The target is an antibiotic biosynthesis monooxygenase from Actinomycetota: MAGIVHIPFYATVFRGDKLEAALAELGPLTLRYGATQYAVHRNRDDRYKILFMATFEDKGGWDRFWDGPEARHFRAANQSYFQVPLVYTWNDLVVEGRFEPEPARAGLGNGREPGELGDVA

The starting binder is a 121-residue nanobody: QVQLVESGGALVQPGGSLRLSCAASGFGFITLSSRWYRQAPGKEREWVAYILAKTGRTSYEDSVKGRFTISRDDARNTVYLQMNSLKPEDTAVYYCAKFILDRDLYAGYSWGQGTQVTVSS

The predicted pose of the binder on its target:
Amino acid sequence: MAGIVHIPFYATVFRGDKLEAALAELGPLTLRYGATQYAVHRNRDDRYKILFMATFEDKGGWDRFWDGPEARHFRAANQSYFQVPLVYTWNDLVVEGRFEPEPARAGLGNGREPGELGDVA
Amino acid sequence: QVQLVESGGALVQPGGSLRLSCAASGFGFITLSSRWYRQAPGKEREWVAYILAKTGRTSYEDSVKGRFTISRDDARNTVYLQMNSLKPEDTAVYYCAKFILDRDLYAGYSWGQGTQVTVSS
């Protein structure tokens, strides 16, 4: 069953930018494990708070990613940048969407899925 | 396959300026972020600056803030490091790195060979 993982990170003193950069690289690594979306958001009011999110078709993909070599390396290499313990939550995907205008509708589906994680340049 | 070539390293006097360039060539990849690192003799490689490809968001190591500027020219697949007010402690080999995503969804770094910057009177 599809769901979304949230990991709220809190940076250590003066490490917010370093943590942001490391999390920006962690996101794409989920794709090989079956993630369908990822996002990293940095709190505008508290620059130490950074939220990692990833959507998976099932929790098994997340578990293989998080216990896998890339995520273990991320934690080992960057442990001084964030406060522990890390507590992730597994959340129901109740609804998601993106605006996708379709100027012509003549009974045809034009369905390219918007917002795929490969949209990076 | 991605190839990165740095240029622009030179010998300059304290207070001087240099612009480093990092040109990328190859096919079958998307750049997710670009970074500059530096390594002084006998020291560990340290992060200098980064730029995210999608948002253009930049960040800098504290000792170079206000003196160095990372920028990019997407049409030329090139990233730059403008270095002003150079100090002897900026002496190092400067490396360009790009975090890339390939068509098989592997994400990882590609590195240049480095360019020497020497700041000495």

The site is mostly helical. It runs from the target's acidic Asp17, Glu20 and Glu25, with small Ala21 and Ala24 among them, to a nonpolar patch of Pro28, Leu29 and Leu31 beside Arg32. All structures and outcomes here are computed, not measured in an experiment.

Residues are numbered sequentially along each chain, without an antibody numbering scheme. Each step mutates the best design so far, called the baseline, and is compared with it.

## Step 1: Arg35Trp

In the binder's CDR1, Arg35 forms a salt bridge with the target's Glu25 and a hydrogen bond to the backbone of Ala21. Arg35Trp is predicted to make the nanobody a poorer binder, so the baseline stays. No reliable pose emerges, but a bulky, neutral ring cannot supply the charge pairing, which may explain the loss.

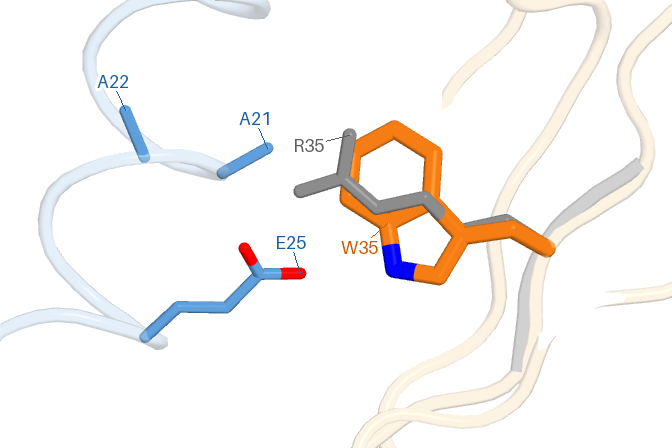
Arg35Trp laid onto the earlier pose, with the old side chain in gray, the new one in orange and the target's Ala21, Ala22 and Glu25 in blue. Only one of the repeated predictions is pictured each time, with dashes for its possible hydrogen bonds; the text counts only contacts that most of the models share.

## Step 2: Tyr106Trp

Tyr106 in CDR3 lies against the target's Arg32 and hydrogen-bonds to it. With Tyr106Trp, predicted affinity is essentially unaltered, and tyrosine stays. Tryptophan still rests on Arg32 without the hydrogen bond, and the binder's Arg35 loses its bond to the target backbone. Aromatic contact may be enough here.

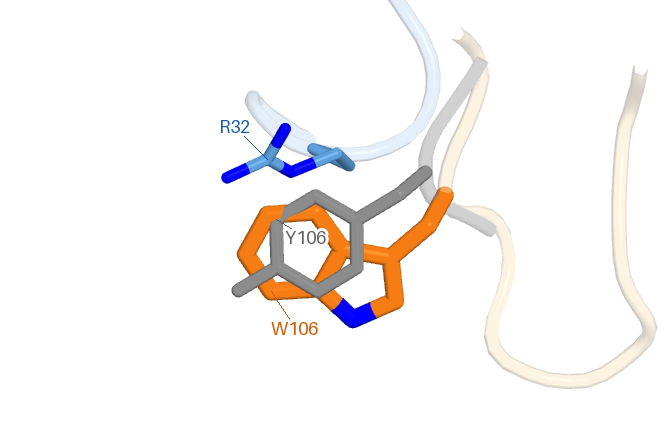
Tyr106Trp beside the target's Arg32.

## Step 3: Ile30Thr

Ile30 in CDR1 only grazes the target's Gly118, Val120 and Ala121. Ile30Thr is inconsequential for modelled binding and is not kept. Threonine makes no lasting contact, and there was probably little to lose.

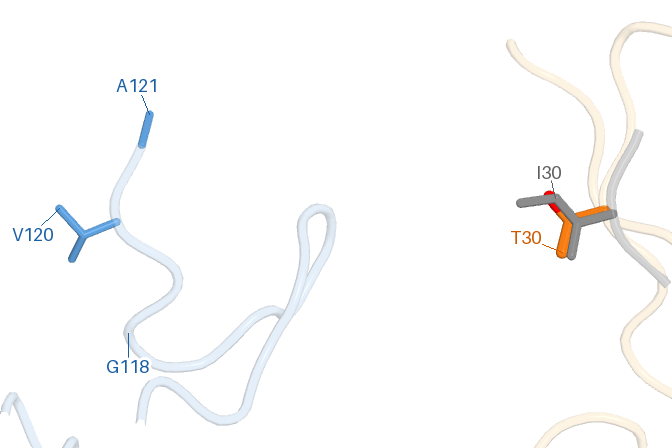
Ile30Thr with the target's Gly118, Val120 and Ala121.

## Step 4: Leu32Val + Leu52Val + Ala53Tyr

Leu32 in CDR1 sits on the target's Pro28. In CDR2, Leu52 brushes the target's Glu20 and Ala24, while Ala53 has no stable partner. The triple mutant is expected to bind more avidly, and it becomes the baseline.

The pose shifts, with Val32 still on Pro28, Val52 just reaching Ala24 and Tyr53 making no regular contact. These contacts do not explain the gain, and no single mutation can take the credit.

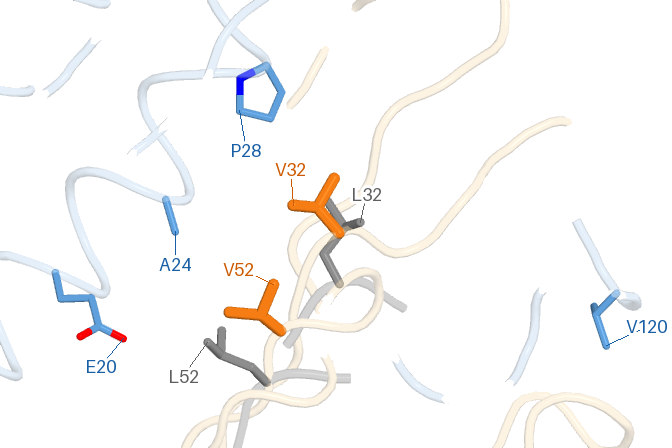
Leu32Val and Leu52Val with the target's Glu20, Ala24, Pro28 and Val120.

## Step 5: Ser33Met

In the new baseline, Ser33 of CDR1 hydrogen-bonds to the target's Glu25. Ser33Met reduces predicted affinity and is set aside.

Methionine settles against the target's Ala24 and the binder moves. Its Tyr50 gains a hydrogen bond to Glu20, but its Leu105 leaves Leu31 and its Asp62 approaches the like-charged Asp17. In these surroundings, fitting the longer side chain seems to cost more than it returns.

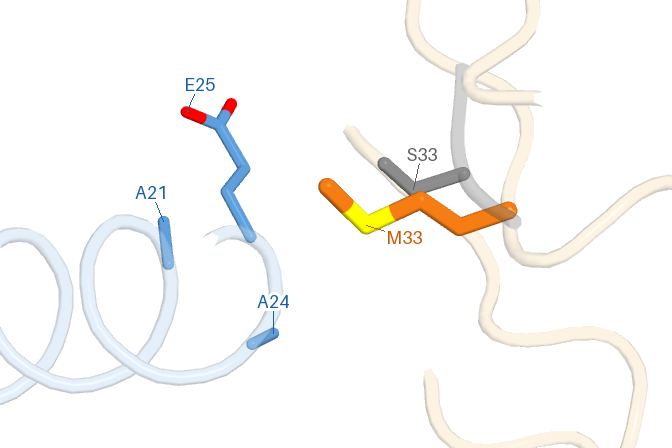
Ser33Met with the target's Ala21, Ala24 and Glu25.

## Step 6: Arg57Tyr

Arg57 in CDR2 lies along the target's Glu20 and forms a salt bridge with it, despite the target's positive Arg42 and Arg47 nearby. Arg57Tyr yields a poorer binder in the prediction, so arginine stays.

In a shifted pose, tyrosine hydrogen-bonds to the target's Asp17 and touches both it and Glu20. The binder's Tyr50 gains a bond to the Asp17 backbone, while its Phe99 comes off Pro28. The salt bridge appears to be worth the nearby repulsion.

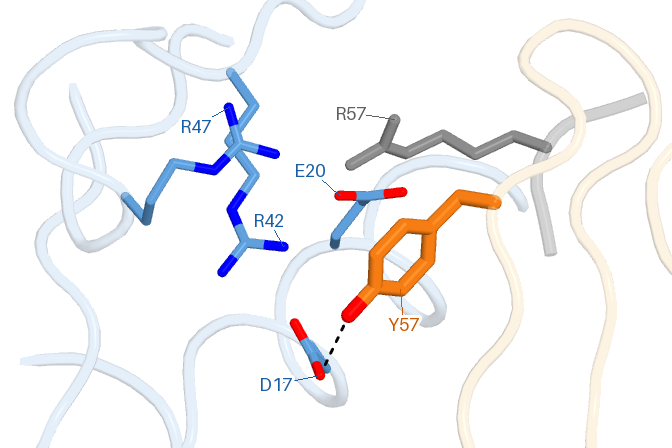
Arg57Tyr with the target's Asp17, Glu20, Arg42 and Arg47.

## Step 7: Lys54Asn + Thr55Ser + Leu105Gly

Lys54 and Thr55 in CDR2 have no consistent target contact, whereas Leu105 in CDR3 nestles against the target's Leu31 and Arg32. Predicted affinity is severely compromised, and the baseline stands.

The variant cannot be placed with confidence. Leu105Gly is the natural suspect, since glycine removes a nonpolar side chain and loosens the loop, but its effect is not isolated.

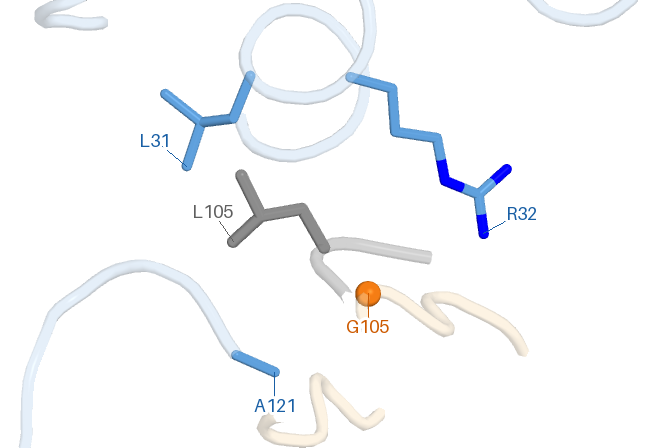
Leu105Gly with the target's Leu31, Arg32 and Ala121.

## Step 8: Tyr50Met

Tyr50 in CDR2 rests on the target's Ala21. Tyr50Met is beneficial for computed binding and is carried forward.

Methionine reaches both Ala21 and Glu25 as the pose adjusts. A flexible side chain may fit this helix face better in the current setting. The gain comes even though the binder's Phe99 and Leu101 lose touch with Pro28 and Leu31, respectively, and its Asp62 nears Asp17.

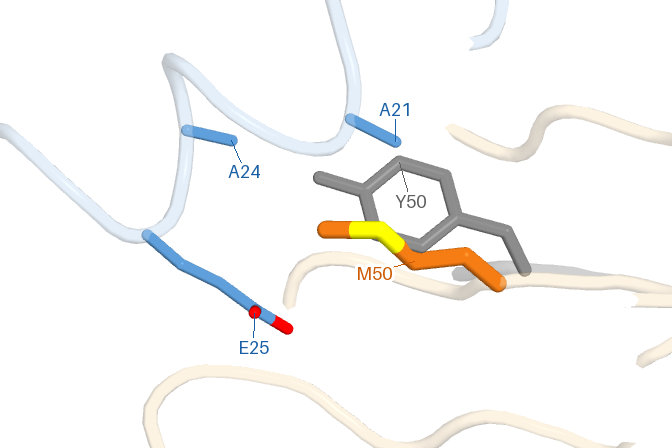
Tyr50Met with the target's Ala21, Ala24 and Glu25.

## Step 9: Ser33Asp + Phe99Tyr + Tyr109Phe

These binder residues all meet the target's Glu25. Ser33 and CDR3's Tyr109 hydrogen-bond to it, and CDR3's Phe99 presses against it and Leu29. The mutant is expected to bind far less avidly than the baseline and is dropped.

There is no trustworthy pose to inspect. Plausibly, Asp33 repels Glu25 just as Phe109 withdraws a hydrogen-bond donor, though the mutations cannot be judged separately.

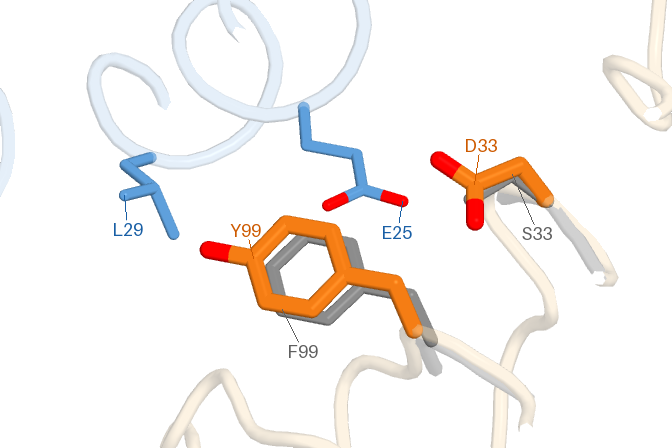
Phe99Tyr and Ser33Asp laid onto the earlier pose, with the target's Glu25 and Leu29.

## Step 10: Val52Leu

The binder's Val52 makes only glancing contact with the target's Ala24. Val52Leu is about neutral for predicted affinity, so the baseline keeps valine. Leucine sits more fully against Ala24, but that contact apparently adds little by itself.

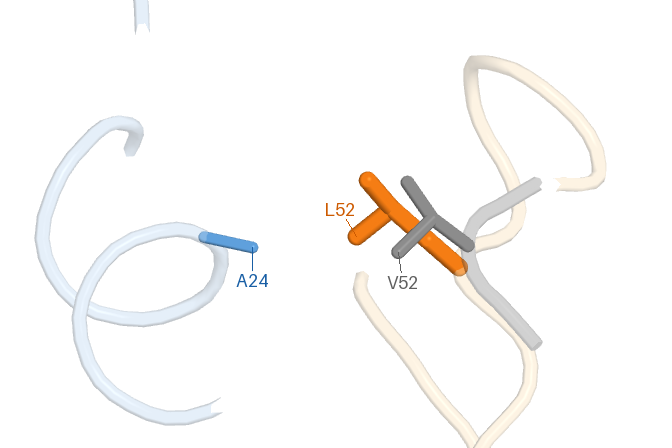
Val52Leu beside the target's Ala24.

## Step 11: Val52Ile + Phe99Tyr + Tyr106Arg

Val52 skims the target's Ala24, Phe99 covers its Glu25 and Leu29, and Tyr106 leans on its Arg32. Together, the mutations are predicted to make a poorer binder, and none is kept.

Ile52 gains firmer contact with Ala24, but Tyr99 loses Leu29, and Arg106 puts a positive charge against Arg32. Either the repulsion or the lost nonpolar contact could account for the decline.

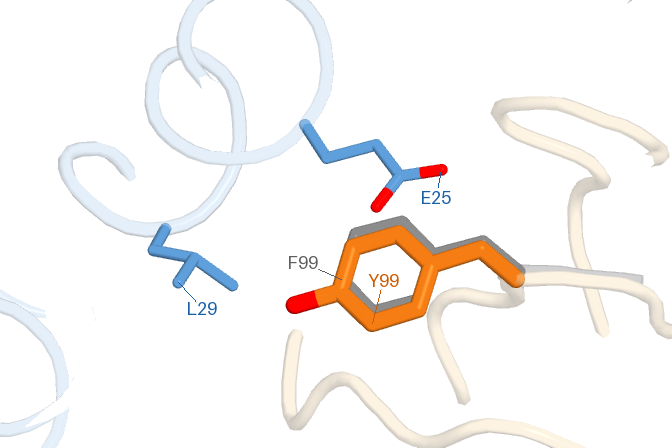
Phe99Tyr with the target's Glu25 and Leu29.

## Step 12: Ser33Met alongside Met50

Ser33 still hydrogen-bonds to the target's Glu25, but the binder now carries Met50. Here Ser33Met leaves predicted affinity badly compromised, and the baseline is unchanged.

Met33 contacts the target's Ala24 and Glu25 in a shifted pose. CDR3 regains its contacts with Pro28 and Leu31, while the framework's Trp47 parts from the target's Lys18. That loss and the missing serine hydrogen bond may outweigh the recovered packing.

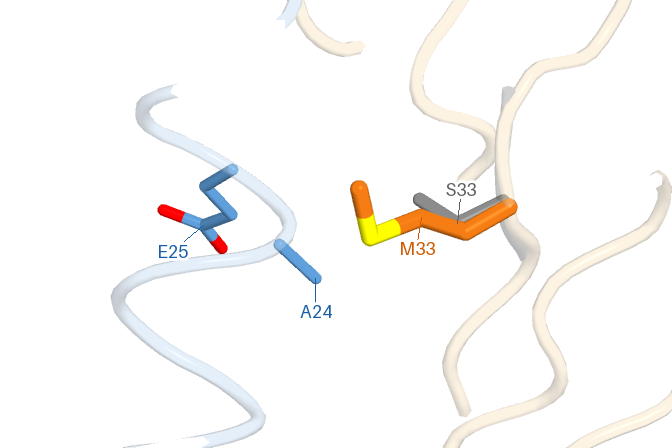
Ser33Met with the target's Ala24 and Glu25, the old binder laid onto the new pose.

## Step 13: Ser33Arg + Arg35Gly + Tyr109Asn

Ser33 and Tyr109 hydrogen-bond to the target's Glu25, while Arg35 pairs with its charge and bonds to the Ala21 backbone. The combination is very harmful to modelled binding and is discarded.

No dependable pose results. An arginine at position 33 apparently cannot make up for dismantling the polar network around Glu25, perhaps because geometry matters as much as charge.

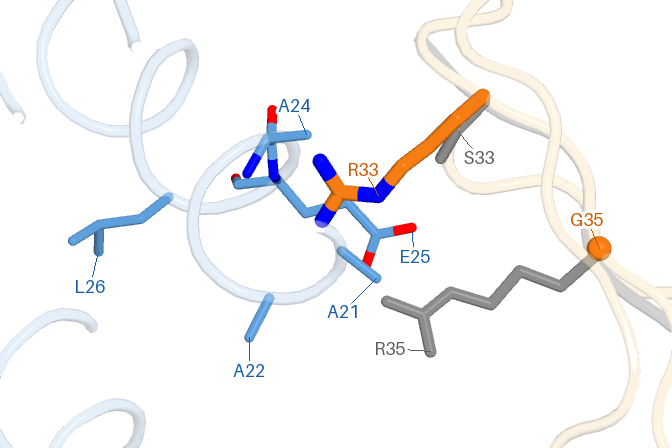
Ser33Arg and Arg35Gly laid onto the earlier pose, with the target's Ala21, Ala22, Ala24, Glu25 and Leu26.

## Step 14: Val32Leu + Met50Tyr + Leu105Gly

Val32 touches the target's Pro28, Met50 its Ala21 and Glu25, and Leu105 its Leu31 and Arg32. This mutant is expected to bind much less avidly, so the baseline holds.

Its placement is uncertain. Leu32 and Tyr50 were both accommodated in the starting design, so suspicion falls on Leu105Gly, as in step 7, again without proof.

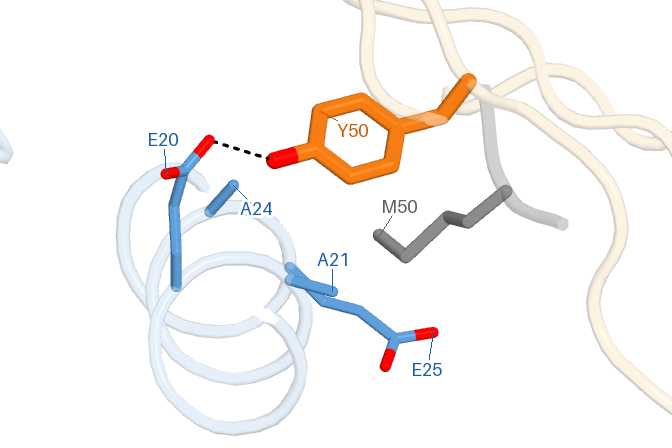
Met50Tyr with the target's Glu20, Ala21, Ala24 and Glu25.

## Step 15: Asp104Glu

Asp104 in CDR3 has only a marginal contact with the target's Arg32 in this baseline. Asp104Glu sharply reduces predicted affinity and is rejected.

Glutamate finds no stable partner, and the binder's Leu105 and Tyr106 lose their hold on Leu31 and Arg32, respectively. Since the charge is unchanged, the shorter aspartate may help shape the loop that presents those neighbors.

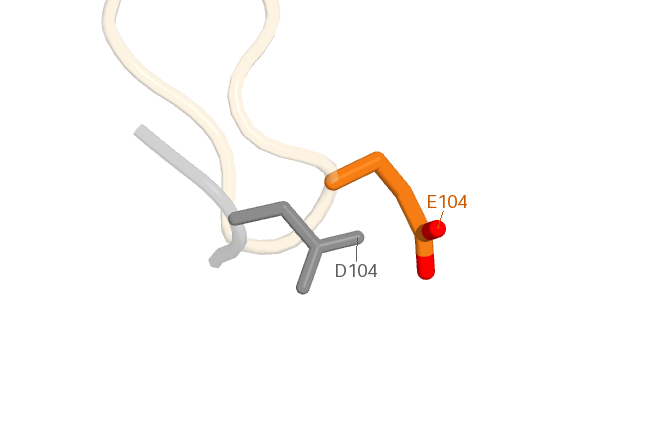
Asp104Glu, with the old binder laid onto the new pose and no target residue close enough to draw.

## Step 16: Ser33Met + Met50Tyr + Val52Leu

Ser33 hydrogen-bonds to the target's Glu25, Met50 lies across its Ala21 and Glu25, and Val52 just reaches its Ala24. The combination is predicted to make a better binder and becomes the baseline.

The pose shifts, putting Met33 on Ala21 and Glu25, and Leu52 on Glu20. Tyr50 rests against Asp17 and Ala21 and hydrogen-bonds to Glu20 and the Asp17 backbone. The binder's Arg57 gains a salt bridge to Asp17 and its Ser59 a hydrogen bond. Asp17 also loses a salt bridge with the binder's Lys65, but no longer sits close to its Asp62.

Context seems decisive. Alone, Ser33Met was unfavorable twice and Val52Leu was neutral. Yet this design differs from the step 5 variant only in having Leu52, which suggests that leucine helps Met33 and Tyr50 sit productively together.

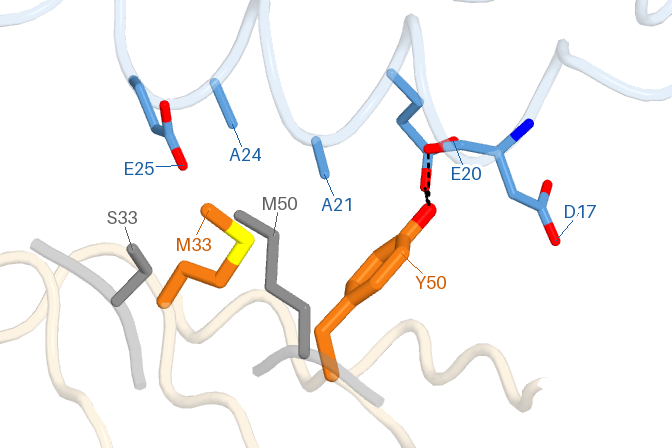
Met50Tyr and Ser33Met with the target's Asp17, Glu20, Ala21, Ala24 and Glu25.

## Step 17: Phe29Ile + Lys54His + Tyr106Asp

Phe29 in CDR1 brushes the target's Gly115, Lys54 has no regular partner, and Tyr106 both leans on and hydrogen-bonds to the target's Arg32. Predicted affinity is heavily compromised, and the mutations are not kept.

Ile29 and His54 make no lasting contacts. Asp106 forms a salt bridge with Arg32, but the pose moves, and Arg32 loses both its bond to the binder's Asp104 backbone and its contact with Leu105. A charge pair is probably a poor trade for that broader fit, although the other mutations may contribute.

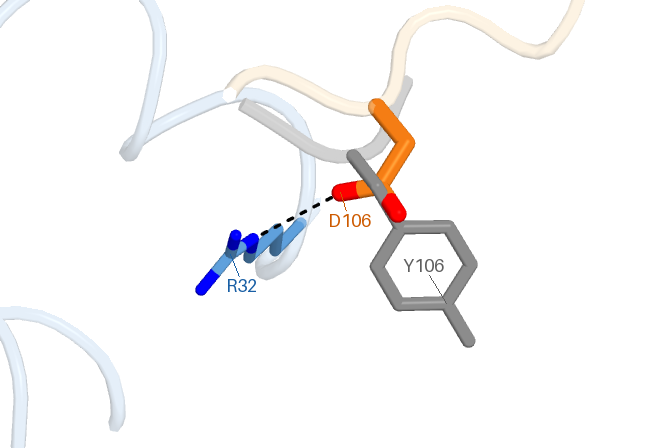
Tyr106Asp beside the target's Arg32.

## The resulting design

The best design overall is the one from step 16: QVQLVESGGALVQPGGSLRLSCAASGFGFITVMSRWYRQAPGKEREWVAYILYKTGRTSYEDSVKGRFTISRDDARNTVYLQMNSLKPEDTAVYYCAKFILDRDLYAGYSWGQGTQVTVSS

It differs from the start by Leu32Val + Ser33Met + Ala53Tyr. Its predicted binding is far better than the start's, and its interface is modelled with confidence.

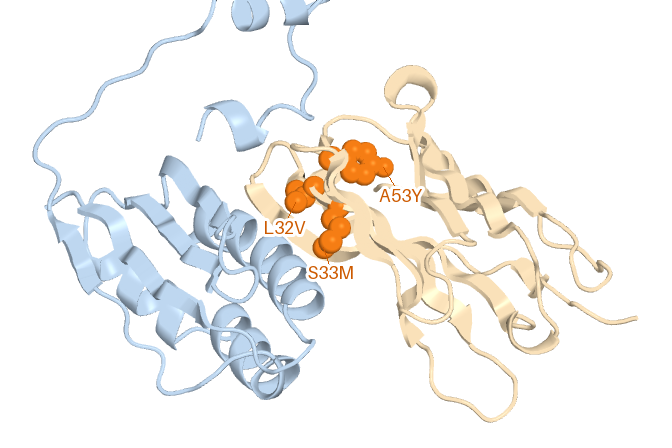
The whole final complex, with the target in pale blue, the binder in pale orange and the side chains that differ from the start as orange spheres.

## What this target wants

At the acidic end of the site, the predictions favor positive charges and hydrogen-bond donors. The binder's Arg35 and Tyr109 serve the target's Glu25, while its Tyr50, Arg57 and Ser59 engage the region of Asp17 and Glu20. Trp47 adds contact with the target's Lys18. Met33 is favored in the company of both Tyr50 and Leu52, so these positions are best chosen together.

At the other end, the favored design covers the target's Pro28, Leu29 and Leu31 with nonpolar side chains: Val32, Phe99, Leu101, Leu105 and Ala107. Around the target's Arg32, the predictions prefer an aromatic ring at binder position 106 and the short aspartate at 104.

They disfavor trading Arg35 or Arg57 for the aromatic residues tried, and lengthening Asp104. On the less direct evidence of combined mutations, they also argue against glycine at 105, a charge of either sign at 106, and stripping away the polar partners of the target's Glu25.